Client: The target is an excisionase family DNA binding domain-containing protein from Erysipelotrichales, and the binder is a nanobody; each chain is numbered sequentially as shown.

Target sequence: MAKKILLRASDVAEMLDVSISKAYKIIHEANEKLEKMNKLTIRGRIPYEYLNDILYFSESKVNKEDE

Starting binder sequence: QVQLQESGGGLVQAGGSLRLSCAASGNTDIILSRGWYRQAPGKEREFVAAINILGNINYADSVKGRFTISRDNAKNTVYLQMNSLKPEDTAVYYCASNNGLYWGQGTQVTVSS

This is the structural model for those sequences.
Amino acid sequence: MAKKILLRASDVAEMLDVSISKAYKIIHEANEKLEKMNKLTIRGRIPYEYLNDILYFSESKVNKEDE
Amino acid sequence: QVQLQESGGGLVQAGGSLRLSCAASGNTDIILSRGWYRQAPGKEREFVAAINILGNINYADSVKGRFTISRDNAKNTVYLQMNSLKPEDTAVYYCASNNGLYWGQGTQVTVSS
Repeated sequence: MAKKILLRASDVAEMLDVSISKAYKIIHEANEKLEKMNKLTIRGRIPYEYLNDILYFSESKVNKEDE
Repeated sequence: QVQLQESGGGLVQAGGSLRLSCAASGNTDIILSRGWYRQAPGKEREFVAAINILGNINYADSVKGRFTISRDNAKNTVYLQMNSLKPEDTAVYYCASNNGLYWGQGTQVTVSS
């Protein structure tokens, strides 16, 4: 399986077993949050690492907060 | 926007049980995970338990075997069943979604000896 750094809606839909429409909503919301953090985004793409961060809680990430 | 509302906190004697609820409203389609953190006075907020859209469940070592996280997708609600409570479980318990992108206001749990 090829390693991907940026995921499309089809990748998100397959990974999460959700509709393509819901996958686009997920990507849109994620990119709005990243932009508020002054991070660069690509429309219709989500970083794999970011998606993984919001799927899996960890003790090392307990202090992440939005302003 | 996602809103998270905790309920079910209170005062309980050591050895007792409580069930916390976290109801979600608003744009719930983008919620991929929910979990519980807790913070005692003068301490850092610490992870308790989480569940995600894929069914992955994780617990802090300090609560394994005593706490159980579950969800009711029809009600958009996540539960934390807390059994065998100890005074050291006393804290404000916060519901969070998407690994801390959204937070509830917190509910107090106090365990007396």

Structures and outcomes alike are computed, not measured: each effect comes from comparing how a structure prediction model scores the interfaces. Round one makes two substitutions, S33W in CDR1 and N98L in CDR3. What do the old residues touch, and what follows?

Consultant: In the parent sequence, S33 hydrogen-bonds to the backbone of target I54 and packs against target L55 and F57, while N98 packs on I54. The pair is predicted to strongly destabilize the complex, so the parent sequence stays. Neither new side chain is placed with confidence. Losing the serine's hydrogen bond may contribute, but the two effects can't be separated.

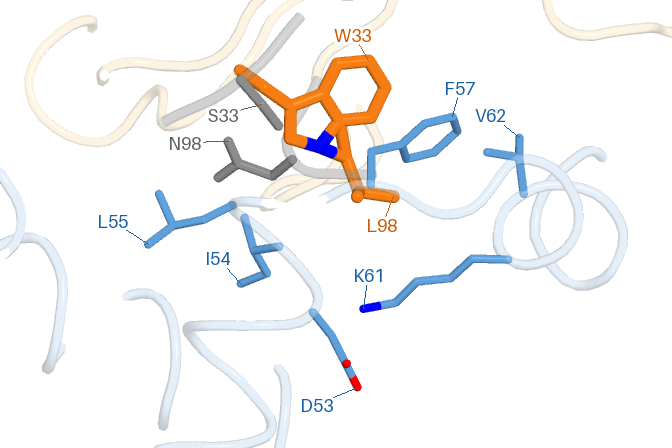
S33W and N98L on the binder, with old side chains in gray, new ones in orange and target residues including I54, L55 and F57 in blue. Throughout, dashed lines are the polar contacts of just the one model drawn; the text counts only contacts that most of the models share.

Client: Round two pairs R34F in CDR1 with A50Q in CDR2. Arginine 34 only grazes target F57, and alanine 50 packs on that same ring. Does the pair help?

Consultant: It is predicted to leave the complex essentially unchanged, and the parent sequence is kept. F34 still only grazes F57. Q50 keeps the packing and adds a hydrogen bond to F57's backbone, yet no net benefit appears. The contacts alone don't say why.

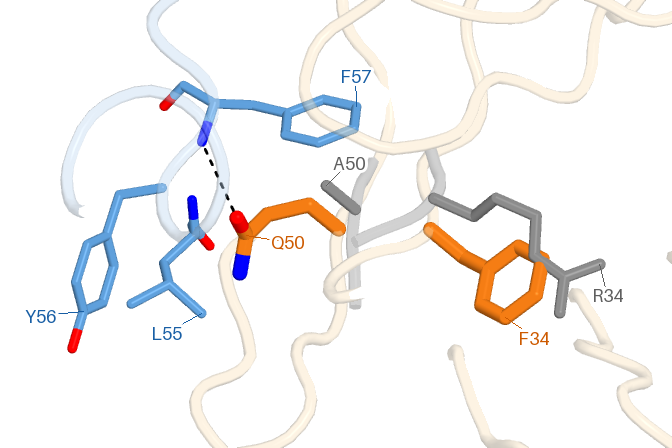
R34F and A50Q beside target residues L55, Y56 and F57.

Client: Round three tests N98Y alone. The asparagine sits in CDR3 against target I54. What does a tyrosine do there?

Consultant: N98Y is predicted to destabilize the complex, and by a wide margin; it is not carried forward. The model finds no reliable placement for the tyrosine. One inference is that this spot beside I54 has little room for a side chain much larger than asparagine.

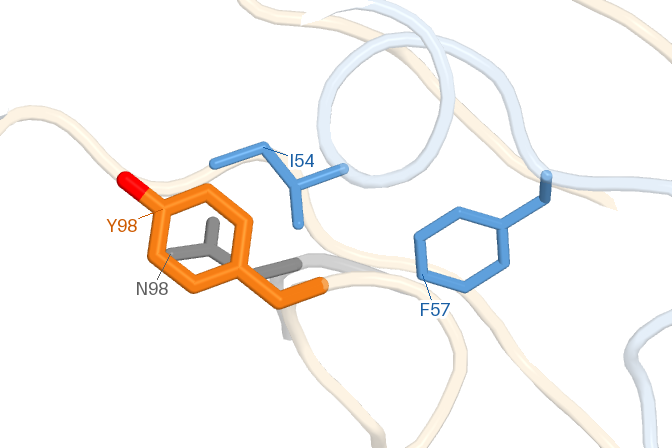
N98Y laid onto the earlier design's pose, near target residues I54 and F57.

Client: Round four is Y102G, near the end of CDR3. What is the tyrosine doing before it goes?

Consultant: Y102 hydrogen-bonds to target E29 and packs on target K33. Even so, its removal is predicted neither to stabilize nor to destabilize the complex noticeably, and the parent sequence stays. Glycine makes no lasting contact with the target. The likely reading is that the tyrosine's contacts contribute little in this context.

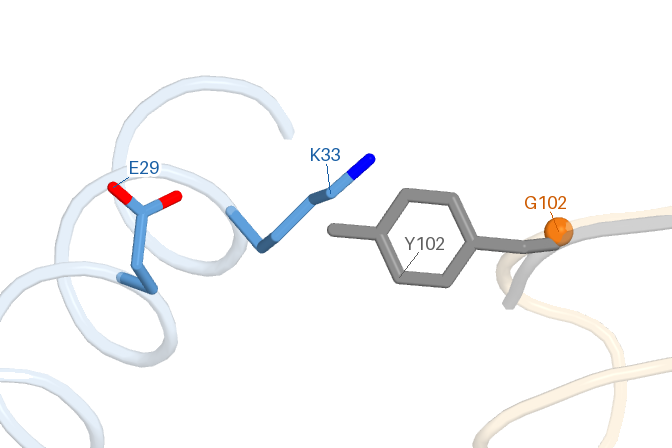
Y102G near target residues E29 and K33.

Client: Round five returns to position 34 with R34I. The arginine makes only slight contact with target F57. Does isoleucine change anything?

Consultant: R34I is predicted to stabilize the complex, so I34 joins the parent sequence. The contacts don't explain it: I34 touches F57 as lightly as arginine did, while D29 loses its salt bridge with target K22 and F47 stops packing on target E59. Swapping a charged side chain for a nonpolar one beside an aromatic ring may help, but that is only a guess.

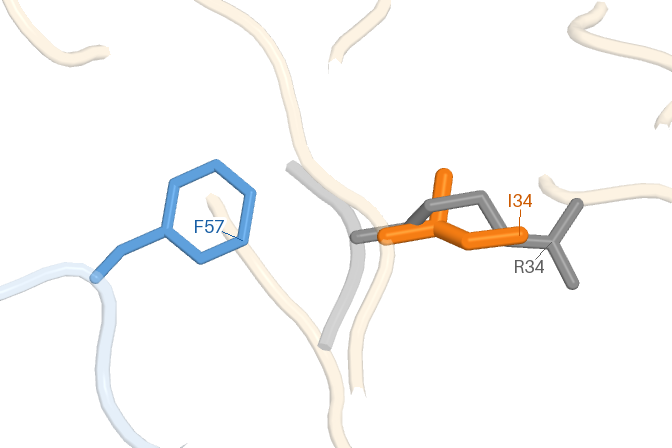
R34I beside target residue F57.

Client: Round six combines L32I in CDR1 with A96V in CDR3. What do leucine 32 and alanine 96 contact?

Consultant: L32 packs into a greasy patch of target L16, I26, I54 and L55; A96 packs on F57. Together the substitutions are predicted to stabilize the complex, and both are carried forward. Each new residue keeps its predecessor's contacts. Elsewhere, N99 now packs on I54, and the backbone of G100 hydrogen-bonds to target K33. Those gains may account for the improvement, though the credit can't be divided.

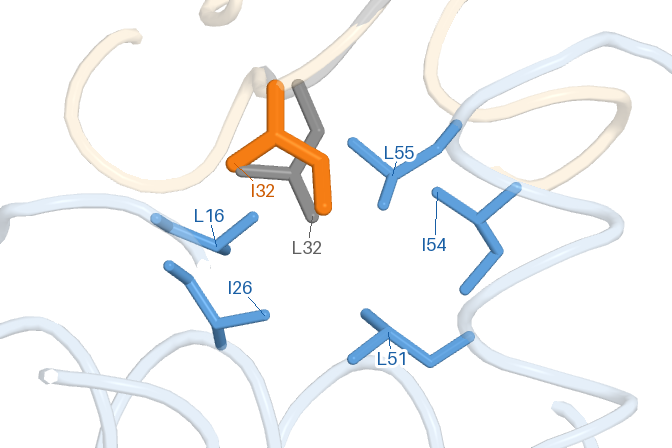
L32I among target residues L16, I26, L51, I54 and L55.

Client: Round seven puts arginine back with I34R and adds N99G in CDR3. What is at stake at 99?

Consultant: N99 hydrogen-bonds to the backbones of target D53 and S58 and packs on D53, I54 and F57. The double substitution is predicted to destabilize the complex, so the parent sequence keeps I34 and N99. Glycine merely brushes the residues that asparagine packed against, and R34 again only grazes F57. Losing asparagine's hydrogen bonds is a plausible cause, but the arginine may share the blame.

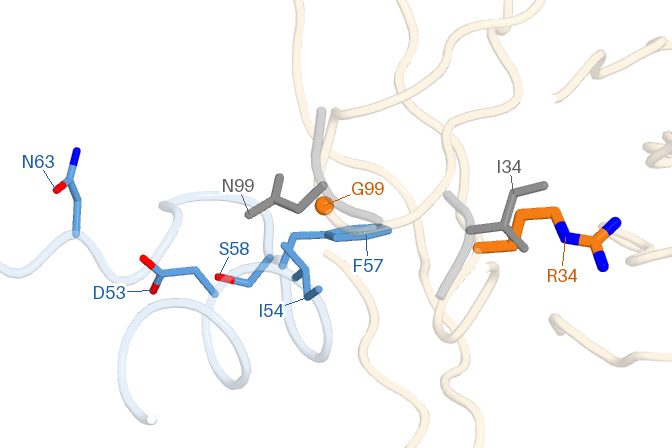
I34R and N99G near target residues D53, I54, F57, S58 and N63.

Client: Round eight is A50L with N99L. Leucine is larger than either residue it replaces, and greasy. Alanine 50 still packs on F57, and asparagine 99 has the contacts just described. How does this fare?

Consultant: Poorly: the pair is predicted to destabilize the complex strongly, and it is dropped. L50 packs on F57 and L99 still packs on D53, I54 and F57, but the whole pose shifts and S33 no longer packs on L55 or F57. Leucine can't replace the hydrogen bonds made by the asparagine side chain, which is one likely reason; A50L's share is unknown.

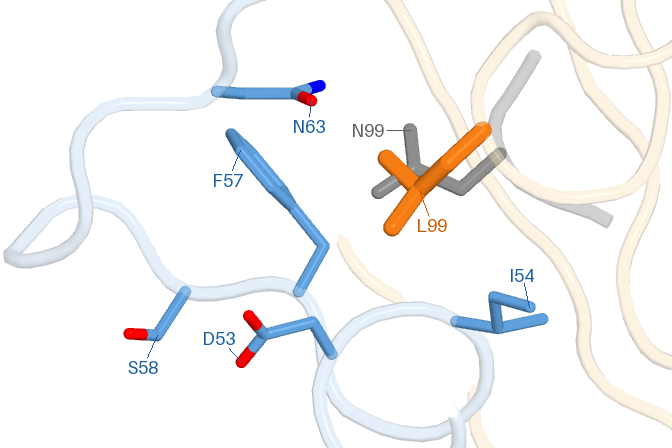
N99L near target residues D53, I54, F57, S58 and N63.

Client: Round nine makes G35W in CDR1 and I53V in CDR2. Glycine 35 scarcely meets F57, while isoleucine 53 packs on target L16. What happens?

Consultant: This combination, too, is predicted to destabilize the complex by a large margin, leaving the parent sequence as it is. W35 does pack on F57, and V53 still packs on L16, but the binder's pose shifts, costing S33 its packing on L55 and F57. Forcing a bulky tryptophan in where glycine sat could cause that, though the pairing prevents a firm assignment.

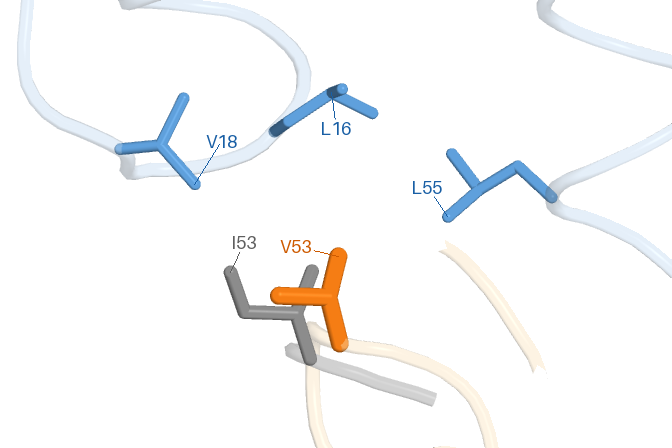
I53V near target residues L16, V18 and L55.

Client: Round ten is S33T with L101A. Serine 33 still bonds to the I54 backbone and packs on L55 and F57; leucine 101, in CDR3, packs on K33. Is this milder pair tolerated?

Consultant: No. The complex is predicted to be strongly destabilized, and neither substitution is kept. T33 hydrogen-bonds to the backbones of I54 and L55 and packs on F57. A101 gives up the side-chain packing on K33, though its backbone hydrogen-bonds there. Meanwhile N58 loses its hydrogen bond to the backbone of target Y56, and N99 loses the one to D53. Those losses may matter, but neither edit can be singled out.

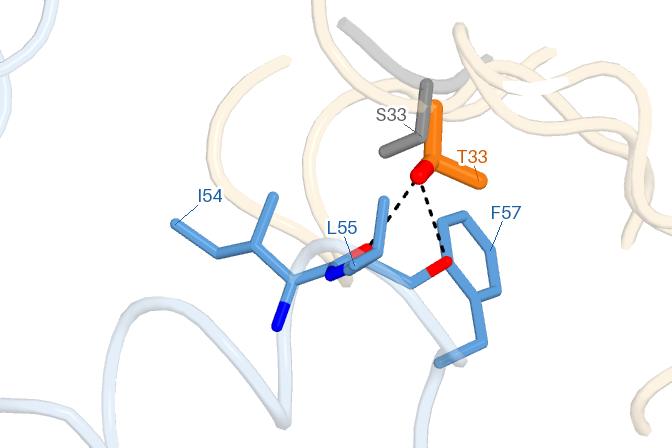
S33T near target residues I54, L55 and F57.

Client: Round eleven tests N99G alone, with I34 left in place. The asparagine has the same bonds to D53 and S58 and the same packing as before. Does glycine suffice?

Consultant: The lone substitution is predicted to destabilize the complex, so N99 stays. Glycine has no side chain to make those hydrogen bonds and only skims D53, I54 and F57. N58's hydrogen bond to Y56's backbone disappears as well. The loss of polar contacts is the likely reason, and it shows that N99G is harmful without help from I34R.

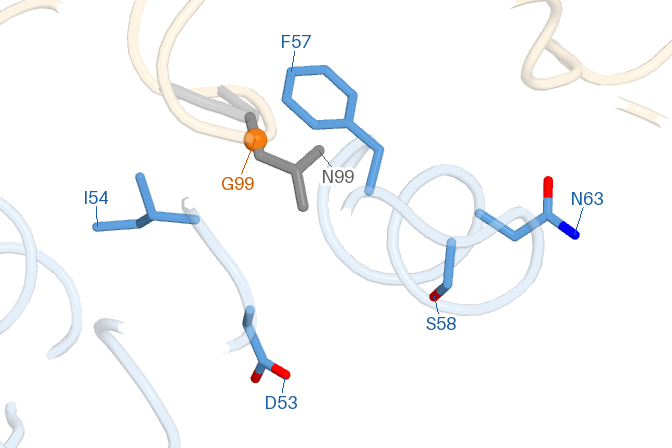
N99G near target residues D53, I54, F57, S58 and N63.

Client: Round twelve, N99V, replaces the same asparagine with a small, greasy side chain. Can packing make up for its hydrogen bonds?

Consultant: Apparently not: N99V is predicted to destabilize the complex strongly, and the parent sequence is retained. Valine packs on I54, F57 and target V62, but it can't form the side-chain hydrogen bonds to D53 and S58. That loss is again the simplest inference.

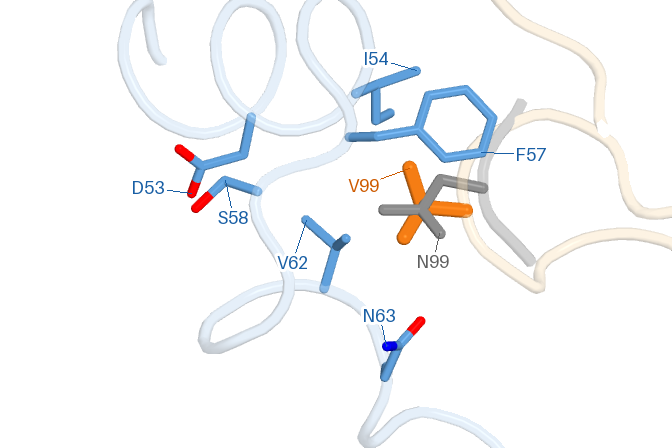
N99V near target residues D53, I54, F57, S58, V62 and N63.

Client: Round thirteen moves to CDR2 with N58Y. Asparagine 58 hydrogen-bonds to the backbone of Y56. Would a tyrosine facing that tyrosine do better?

Consultant: N58Y is predicted to be strongly destabilizing for the complex and isn't adopted. Y58 packs on Y56 but no longer bonds to its backbone. N56 also stops packing on Y56, and N99 loses its packing on D53 and I54. The larger side chain probably disturbs its neighbors more than its own packing repays.

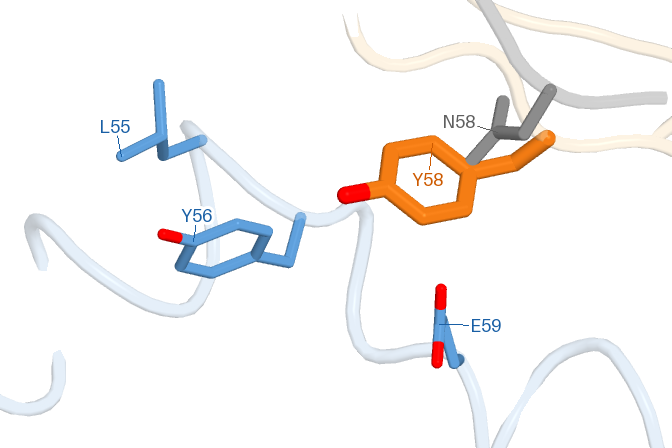
N58Y near target residues L55, Y56 and E59.

Client: Round fourteen goes back to position 98 with N98I. The asparagine still packs on I54. Does a nonpolar side chain suit it better?

Consultant: The prediction is a large destabilization of the complex, so N98 remains. The isoleucine has no trustworthy placement. Like tyrosine, it is bulkier than asparagine, which fits the idea of limited room, but without a reliable pose that stays tentative.

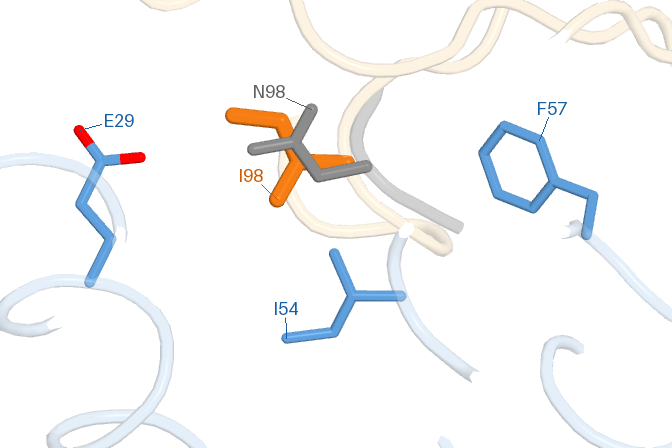
N98I near target residues E29, I54 and F57.

Client: Round fifteen makes two CDR3 substitutions, V96S and L101W. Valine 96 packs on F57 and leucine 101 on K33. What do serine and tryptophan bring?

Consultant: Together they are predicted to stabilize the complex, and both enter the parent sequence. S96 still packs on F57. W101 reaches much further, packing on E29, A30, K33 and I54 and hydrogen-bonding to target Y50. N56 also gains a hydrogen bond to Y56, while G100's backbone bond to K33 is lost. The tryptophan's broad contact is the likely source of the gain, although V96S isn't tested separately.

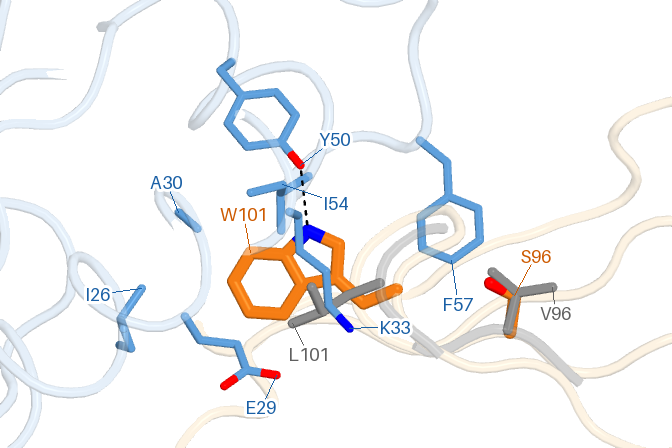
V96S and L101W among target residues I26, E29, A30, K33, Y50, I54 and F57.

Client: Round sixteen is G35S, a small change at the CDR1 glycine that lightly touches F57. Does it add a useful contact?

Consultant: It adds a contact, but the complex is predicted to be destabilized, and G35 is kept. S35 packs on F57, while N56 and N58 lose their hydrogen bonds to Y56 and S33 stops packing on L55. Even a small side chain seems to cost more here than it contributes.

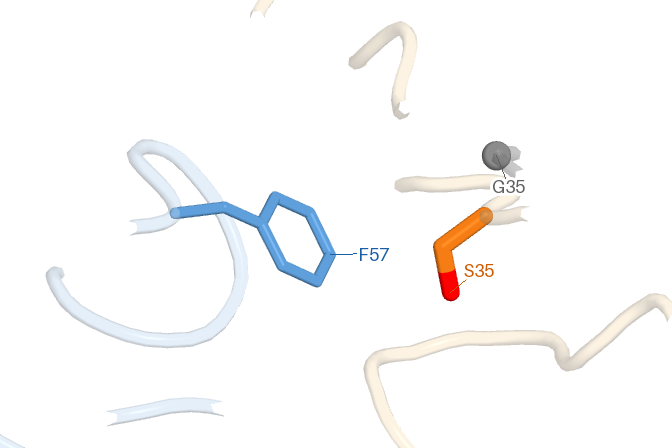
G35S beside target residue F57.

Client: Round seventeen pairs L54V in CDR2 with N98F in CDR3. Leucine 54 packs on L16, and asparagine 98 on I54. What does the pair do?

Consultant: It is predicted to destabilize the complex heavily, and the parent sequence is unchanged. V54 still packs on L16, and F98 packs on E29, A30, K33 and I54. Yet the pose shifts, and both N56 and N58 lose their hydrogen bonds to Y56. The bulk of phenylalanine may drive the shift, but L54V can't be excluded.

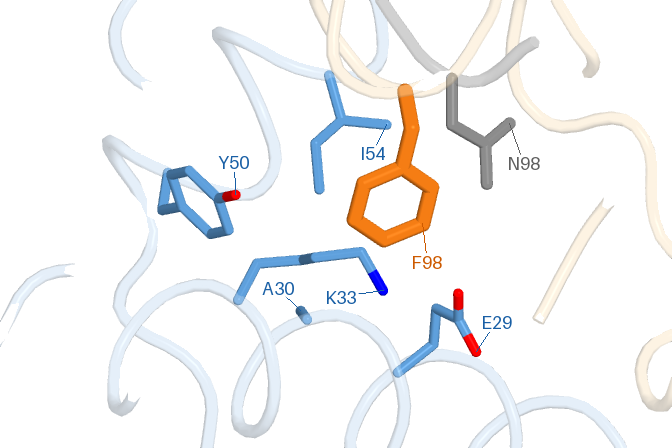
N98F near target residues E29, A30, K33, Y50 and I54.

Client: Round eighteen is N52K in CDR2. Asparagine 52 hydrogen-bonds to the backbone of L55 and packs on that residue. Can a longer, charged side chain take over?

Consultant: Only in part, and N52K is predicted to destabilize the complex; N52 stays. K52 packs on L55 and Y56 but doesn't recover the hydrogen bond, and N56 loses its contacts with Y56. Those lost polar contacts are the likely cost.

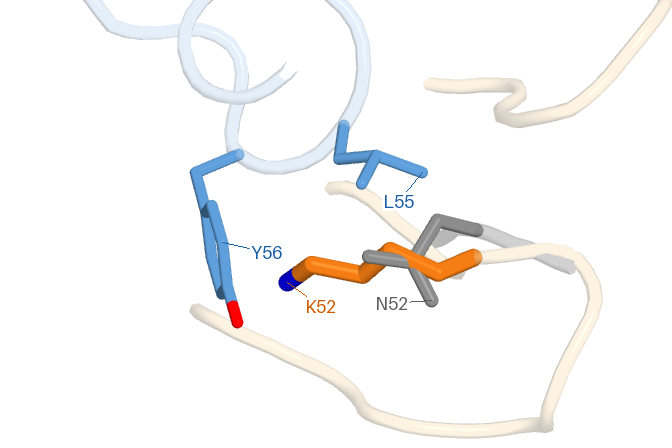
N52K near target residues L55 and Y56.

Client: Round nineteen makes S33D and A50S. Serine 33 bonds to I54's backbone and packs on L55 and F57; alanine 50 packs on F57. How do the replacements compare?

Consultant: The pair is predicted to destabilize the complex and is not carried forward. D33 and S50 make only glancing contact with the target, and N56 and N58 lose their bonds to Y56. Placing a charge among nonpolar target residues may be unfavorable, though A50S could contribute.

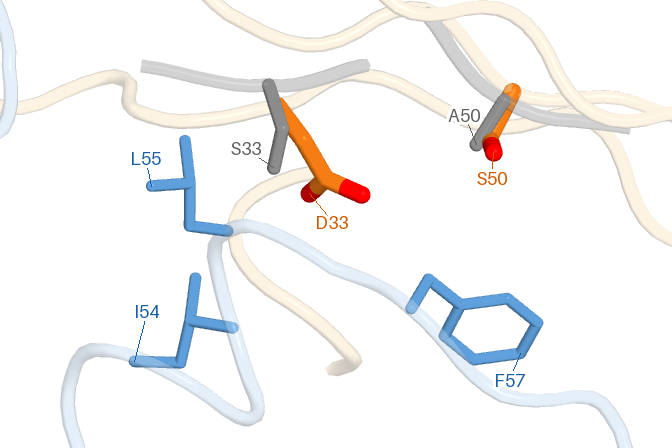
S33D and A50S near target residues I54, L55 and F57.

Client: Which sequence is best overall?

Consultant: The parent sequence from round fifteen, carrying L32I, R34I, A96S and L101W relative to the start. Its complex is predicted to be far more stable than the starting one.

Final binder sequence: QVQLQESGGGLVQAGGSLRLSCAASGNTDIIISIGWYRQAPGKEREFVAAINILGNINYADSVKGRFTISRDNAKNTVYLQMNSLKPEDTAVYYCSSNNGWYWGQGTQVTVSS

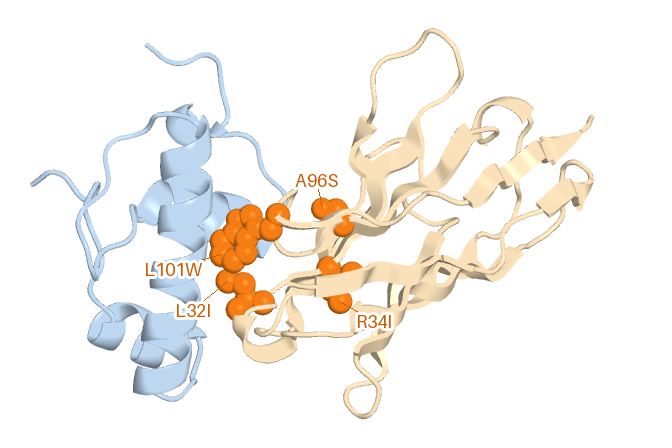
The whole final complex, with the target in pale blue, the binder in pale orange and the side chains that differ from the start as orange spheres.

Client: What does this target want from a binder?

Consultant: The predictions favor nonpolar side chains over its greasy surface, framed by small polar ones that bond to its backbone. In CDR1, I32 fills the patch of L16, I26, I54 and L55, and an uncharged I34 is favored over arginine near F57. S33 bonds to I54's backbone; every replacement there fares worse, but always alongside another edit. G35 is best left bare, since even serine is predicted to cost stability.

In CDR2, N52 and N58 should keep their side-chain hydrogen bonds to the backbones of L55 and Y56. Position 50 gives no clear lesson, because its edits always come in pairs.

In CDR3, N99 is the clearest requirement: glycine and valine each do harm alone, so packing doesn't replace its hydrogen bonds. N98 should stay compact, as tyrosine and isoleucine are each strongly unfavorable. A broad aromatic belongs instead at 101, where tryptophan spans E29, A30, K33 and I54 and bonds to Y50, though its benefit arrives together with S96. Y102 looked dispensable in the starting design, but it isn't retested beside W101.

Above all, the predictions advise against judging a substitution by its own new contacts: several add packing yet are expected to weaken the complex as neighboring hydrogen bonds disappear.